Engineer: The target is an ACT domain-containing protein from Candidatus Bathyarchaeota archaeon, possibly just one domain of it: MFILLSSSNGKITIPIRELNIDDGCFLVYKHGKKLMLKRIGDLNDVVVYVRVQVNNVPGIKANVMLKLAEYSELKTAKFEEKGEEIIIHLVVKVIDNNFFRKISDDLRETLHVKKCDISILNHSLD

The starting design is a 75-residue minibinder: SISEMLKPNLQAVYTDYDDAVRRAKEIEARGAADGDPVLVIARQLVLRNLGKRNFRAVEIGLEWLIEDYEKLERQ

Computed backbone of the complex, before any changes:
Amino acid sequence: MFILLSSSNGKITIPIRELNIDDGCFLVYKHGKKLMLKRIGDLNDVVVYVRVQVNNVPGIKANVMLKLAEYSELKTAKFEEKGEEIIIHLVVKVIDNNFFRKISDDLRETLHVKKCDISILNHSLD
Amino acid sequence: SISEMLKPNLQAVYTDYDDAVRRAKEIEARGAADGDPVLVIARQLVLRNLGKRNFRAVEIGLEWLIEDYEKLERQ
């Protein structure tokens, strides 16, 4: 099944129901010249971007994952090495009400964690 | 080696929930005997998250652990 779409005012509208895709929230990102679209949750889900800077020691990335997974469901993750440090990028769906209250302190109290930044990904309404 | 102990767990996460749980318990038994914090992390990733169906965290967490220990084991 193919659908041809035209842009209007820098936006495209995707009729996901015609593609048998349920309503929800979608993560959109660019891969080369391609737009990638991934359904990651329901409309009311809270989706968060977490950026963690850590010392580059064996097991630190997995330990950060373990701490985040206590309060959230992982949707995607990647990391980049910068010499003796690693920057970890995670997109998570919040599943526990304690996420915002505890996760920042839990990460900052973790050995080898230098910095963490937490941002709610707002739904695009336009 | 630690990396070789972890690889079957990663494969089981893709194919068979019960097998992934069984392998994580085997790693737990070895980690408890040795007091190795890496094996504790691997066990906790599997046991705490497969039941929650947080498969991406288990998959990627184990991949990252395996990569770390393959690199360390080459030194």

How does it sit?

Analyst: Every structure here is predicted, and every outcome is computed from those structures rather than measured. The binder's third helix lies along a target helix, with binder I41, Q44 and L45 against the stretch from target A62 to L66. Its fourth helix reaches across that helix to neighbouring strands and the target loop at P58 and G59. Binder R48, D68 and K71 form salt bridges with target E70, K61 and E81, respectively. Each trial is compared with the template, the best design so far.

Engineer: The first swap is I60→T. This binder isoleucine rests against target M65, L74 and A77. What happens?

Analyst: It is predicted to be deleterious, and the binder's placement becomes uncertain. Threonine is smaller and carries a hydroxyl, so it probably covers that hydrophobic patch less well.

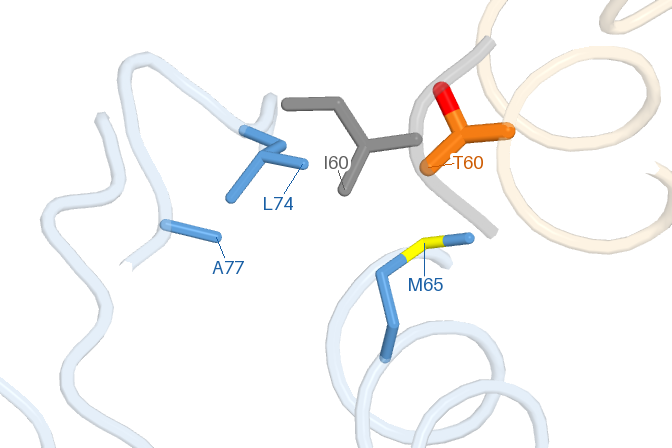
I60→T near target M65, L74 and A77, with the old side chain gray, the new one orange and target residues blue. Throughout, dashed lines are the polar contacts of just the one model drawn; the text counts only contacts that most of the models share.

Engineer: What about G61→M, where the binder's glycine only grazes target A62 and M65?

Analyst: Computed binding goes down sharply, with no reliable pose. Glycine has no side chain and may let the helices approach closely, leaving too little room for methionine.

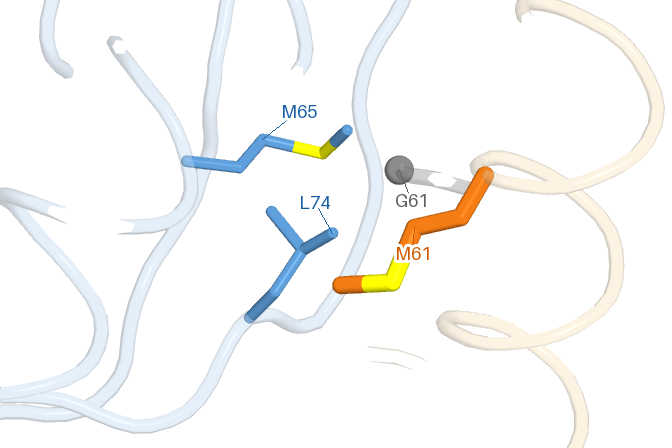
G61→M with target M65 and L74.

Engineer: Binder K71 has that salt bridge to target E81. How does K71→L do?

Analyst: It comes out far behind in the prediction, and the complex is poorly defined. Leucine cannot pair with a carboxylate, so the lost charge is a likely cause.

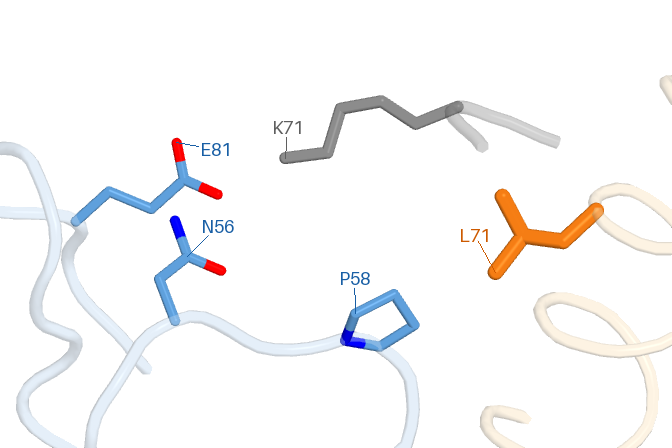
K71→L, laid onto the template's pose, with target N56, P58 and E81.

Engineer: Binder W64 lies against target K61, M65, A77, K78, F79 and I88. What does W64→Q do?

Analyst: It makes a much poorer predicted binder, without a dependable placement. Tryptophan's broad ring spans the target's helix and strand, a largely nonpolar surface that a slim, polar glutamine presumably cannot cover.

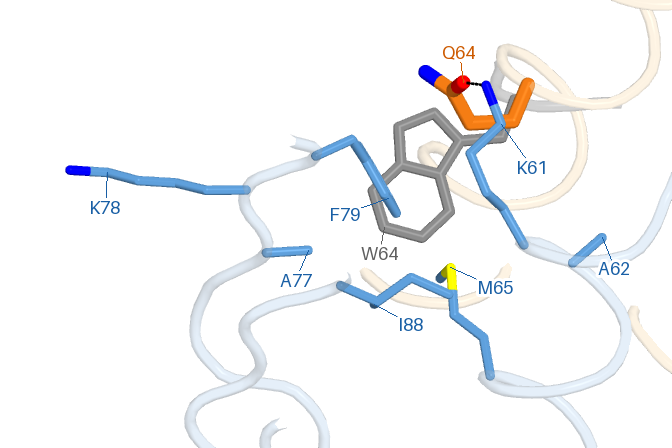
W64→Q with target K61, A62, M65, A77, K78, F79 and I88.

Engineer: And L65→N? The binder's leucine sits against target A62.

Analyst: That ranks far lower, and the model cannot place it with confidence. An alanine side chain offers no hydrogen bonds, so asparagine may be giving up water for nothing in return.

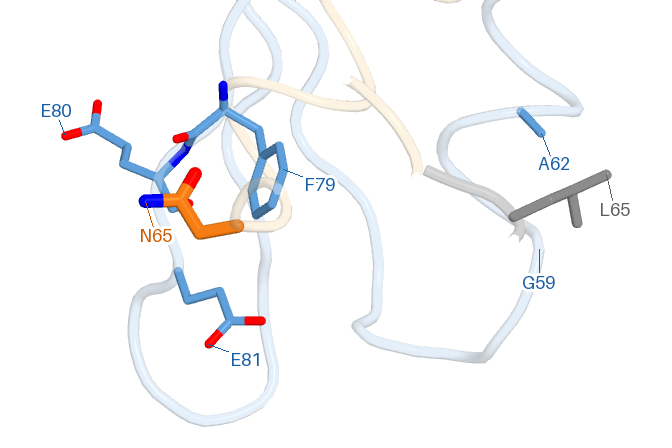
L65→N, laid onto the template's pose, with target G59, A62, F79, E80 and E81.

Engineer: Binder R56 touches target L74 and sits near target K38, another positive charge. How about R56→W?

Analyst: Computed binding falls a long way, and the pose is uncertain. Removing a possible repulsion is not enough. A rigid ring may suit this spot less well than a flexible, water-friendly arginine.

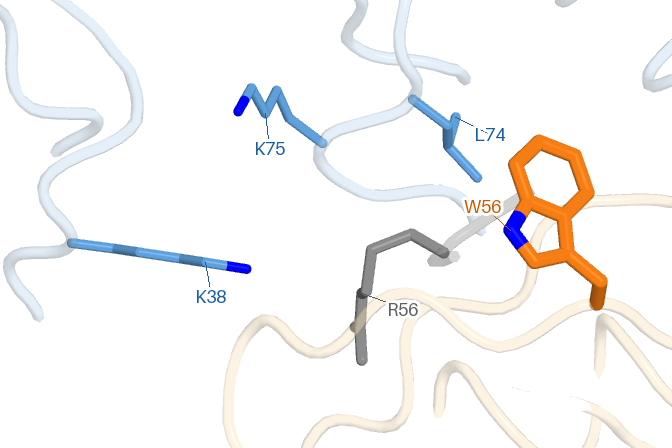
R56→W, laid onto the template's pose, with target K38, L74 and K75.

Engineer: Take G61→N, at the binder glycine that brushes target A62 and M65.

Analyst: It is predicted to be strongly deleterious, with no settled pose. A polar side chain and a hydrophobic one both fare badly here, which points to lack of space.

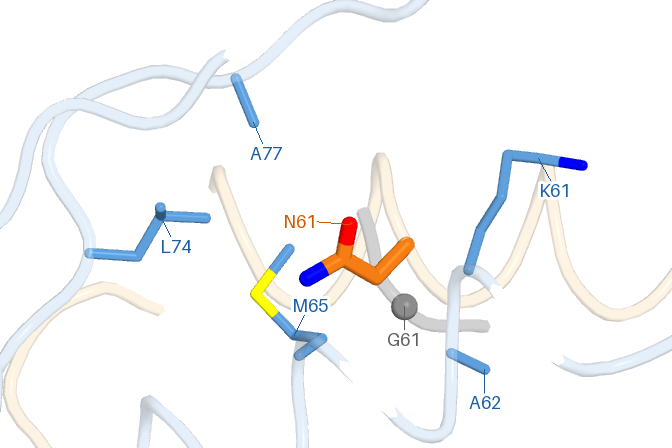
G61→N, laid onto the template's pose, with target K61, A62, M65, L74 and A77.

Engineer: What does L65→Q make of the binder leucine's contact with target A62?

Analyst: The design ranks much lower and has no trustworthy placement. Glutamine is longer than asparagine and more at home in a helix, so their shared polarity looks like the problem.

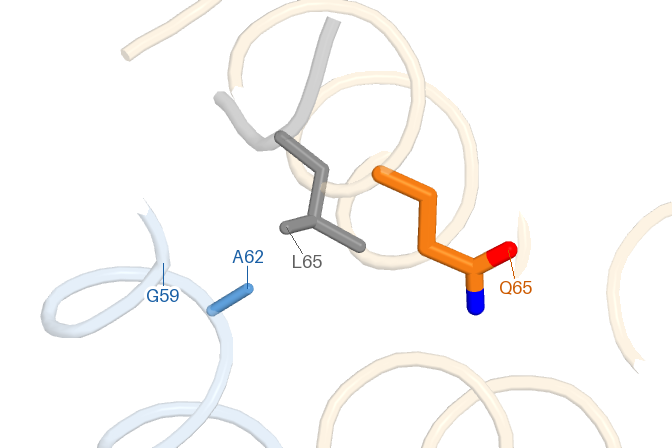
L65→Q, laid onto the template's pose, with target G59 and A62.

Engineer: Binder G31, in the second helix, has no lasting contact with the target. What comes of G31→A?

Analyst: It is predicted to be beneficial and becomes the template. The alanine makes no steady contact either, and some contacts disappear, including binder L45 with target M65 and binder R48 with target E70. The interface does not explain the gain. Alanine favors helices more than glycine does, so it may steady the binder's fold.

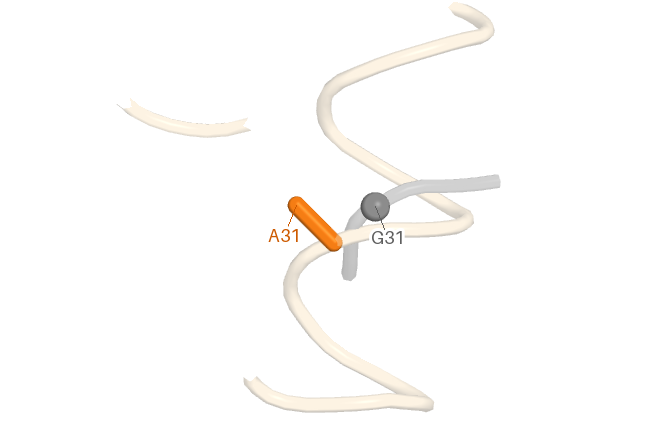
G31→A, with no target residue close enough to draw.

Engineer: On that template, what about R56→I? The binder's arginine still touches target L74, near target K38.

Analyst: It comes out far behind in the prediction, with its position in doubt. Neither hydrophobic replacement substitutes for arginine, whose length or charge may matter, though the contacts do not show how.

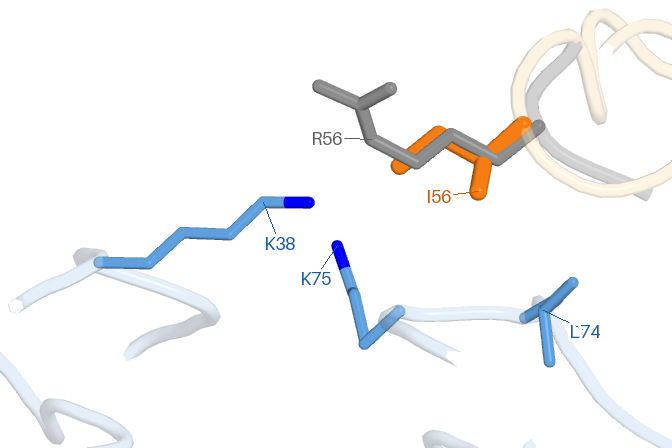
R56→I with target K38, L74 and K75.

Engineer: Binder N49 is only just in reach of target L66 and A69. How does N49→W fare?

Analyst: It is a far poorer predicted binder, and no clear pose emerges. Tryptophan may simply be too bulky to fit beside the target helix.

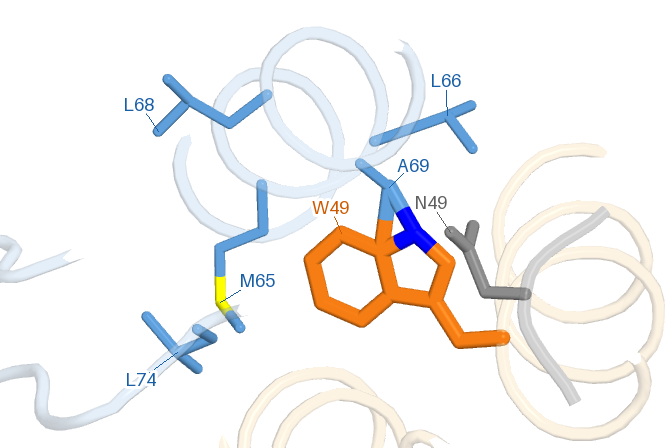
N49→W with target M65, L66, L68, A69 and L74.

Engineer: Binder Q44 leans on target L66. What does Q44→R change?

Analyst: The swap is predicted to be neutral, so the template keeps glutamine. Arginine touches the same leucine. Both side chains probably use their carbon stems for this, leaving the tip free to vary.

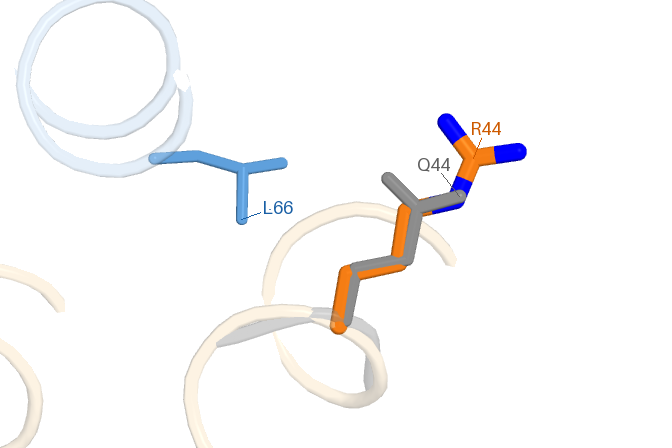
Q44→R with target L66.

Engineer: What about W64→E, at the binder tryptophan that contacts target K61, M65, A77, K78, F79 and I88?

Analyst: Computed binding drops steeply, and the placement is unreliable. Glutamate could in principle pair with a nearby lysine, but like glutamine it lacks the large nonpolar face this site seems to need.

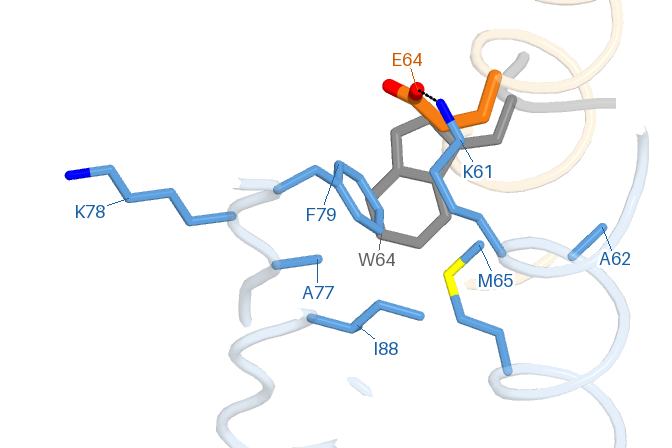
W64→E with target K61, A62, M65, A77, K78, F79 and I88.

Engineer: And N49→H, where the binder's asparagine skims target L66 and A69?

Analyst: That comes out far ahead in the prediction and becomes the template, keeping A31. The histidine has no steady target contact itself. Elsewhere, binder R48 regains its salt bridge with target E70, binder I41 meets target G59 and binder N54 meets target A69. Binder R56 and I60 lose target L74, and binder A57 loses target M65. The benefit may be indirect, with a ring smaller than tryptophan's letting the helices settle differently.

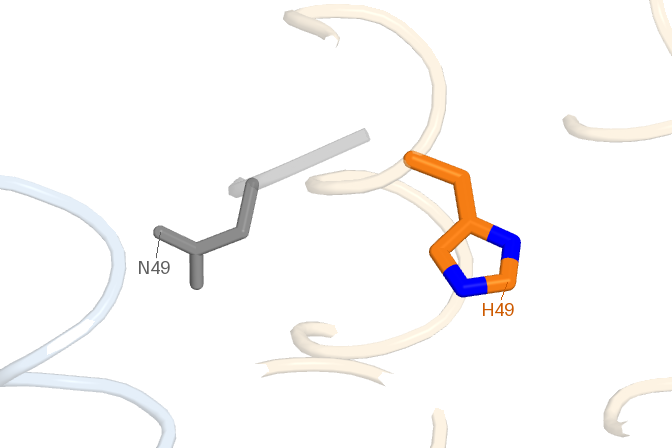
N49→H, with the old binder laid onto the new pose and no target residue close enough to draw.

Engineer: Binder D34, in the second helix, makes no regular contact with the target. What does D34→N do?

Analyst: It ranks far lower. The asparagine also stays clear of the target. Binder H49 gains contact with target A69 and E70, including a hydrogen bond to the A69 backbone, while binder N54 and A57 lose target A69 and binder I60 loses target A77. This exchange does not clearly explain so large a drop. The aspartate's charge may help within the binder.

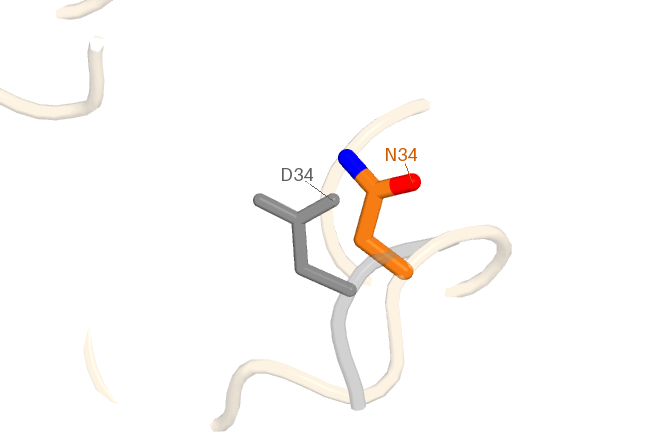
D34→N, with the old binder laid onto the new pose and no target residue close enough to draw.

Engineer: Binder K52 starts out hydrogen-bonded to the backbone of target A69, but has no steady contact in this template. How about K52→A?

Analyst: Computed binding is about the same, and the lysine stays. Alanine makes no lasting contact either, so in this pose there seems little to lose.

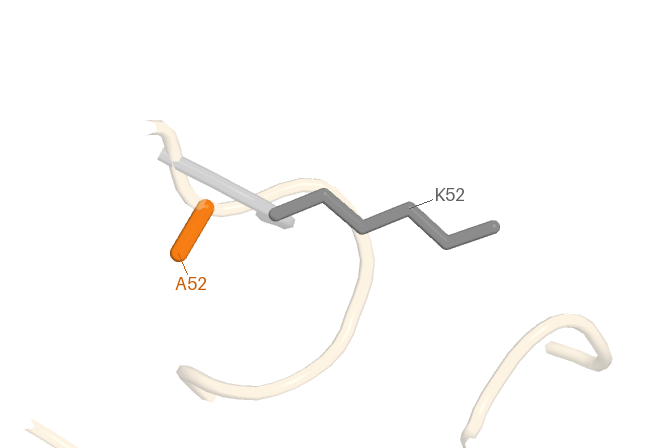
K52→A, with no target residue close enough to draw.

Engineer: Binder R43, in the third helix, has no consistent target contact. What happens with R43→M?

Analyst: It is a much better predicted binder and becomes the template. The methionine forms no steady contact, but the pose shifts. Binder P37 now meets target L111, and binder V38 touches target G59 while its backbone hydrogen-bonds to target N63. Binder I41 leaves target G59 and A62, and binder Q44 leaves target L66. Methionine may change how the third helix sits within the binder, and so how it meets the target.

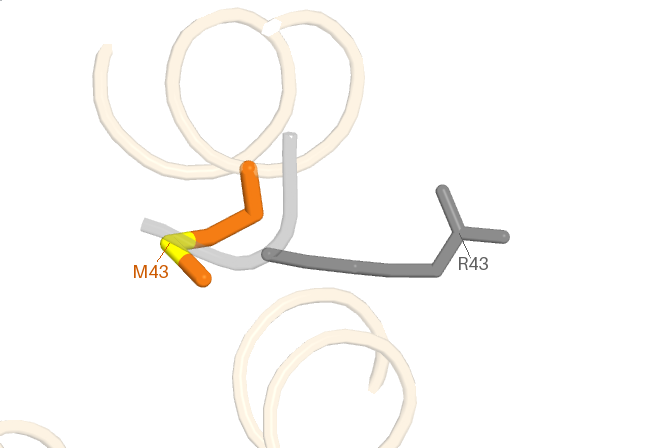
R43→M, with no target residue close enough to draw.

Engineer: Which design is best overall?

Analyst: The one carrying G31→A, N49→H and R43→M, which ranks far higher than the start and has a confidently predicted interface. Its sequence is: SISEMLKPNLQAVYTDYDDAVRRAKEIEARAAADGDPVLVIAMQLVLRHLGKRNFRAVEIGLEWLIEDYEKLERQ

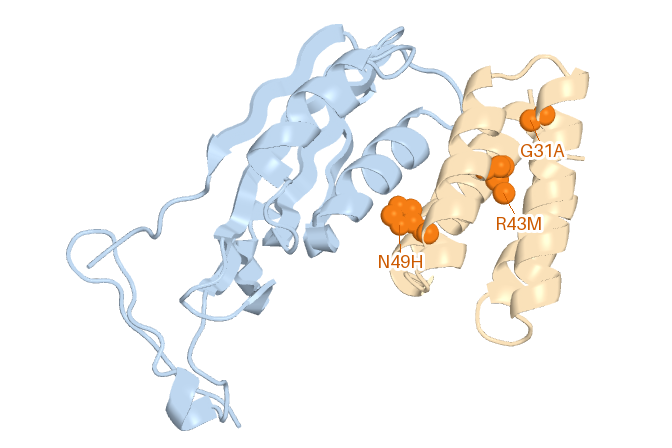
The final complex, with the target pale blue, the binder pale orange and side chains that differ from the start as orange spheres.

Engineer: So what does this target want from a binder?

Analyst: The predictions favor a hydrophobic centre on the fourth helix. Binder W64 supplies a large aromatic face for target K61, A62, M65, L74, A77 and F79. Binder I60 covers target M65 and L74, and binder L65 covers target G59 and A62. Polar replacements rank lower at each position, and binder position 61 seems to need glycine's small size.

Around that centre, they favor complementary charges: binder K71 for target E81, binder D68 for target K61, and binder R48 and, in the final pose, K52 for target E70. Of those, only K71 is tested while paired. Binder L45 lies against target N63, L66 and K67, and binder H49 ends up touching target L66 and A69 and hydrogen-bonding to the L66 backbone.

The predictions argue against tryptophan at binder position 49, hydrophobic replacements for binder R56 and neutralizing binder D34. They also reward attention beyond the contact surface: each retained swap makes no steady target contact when introduced, and probably helps by shaping how the binder presents its helices.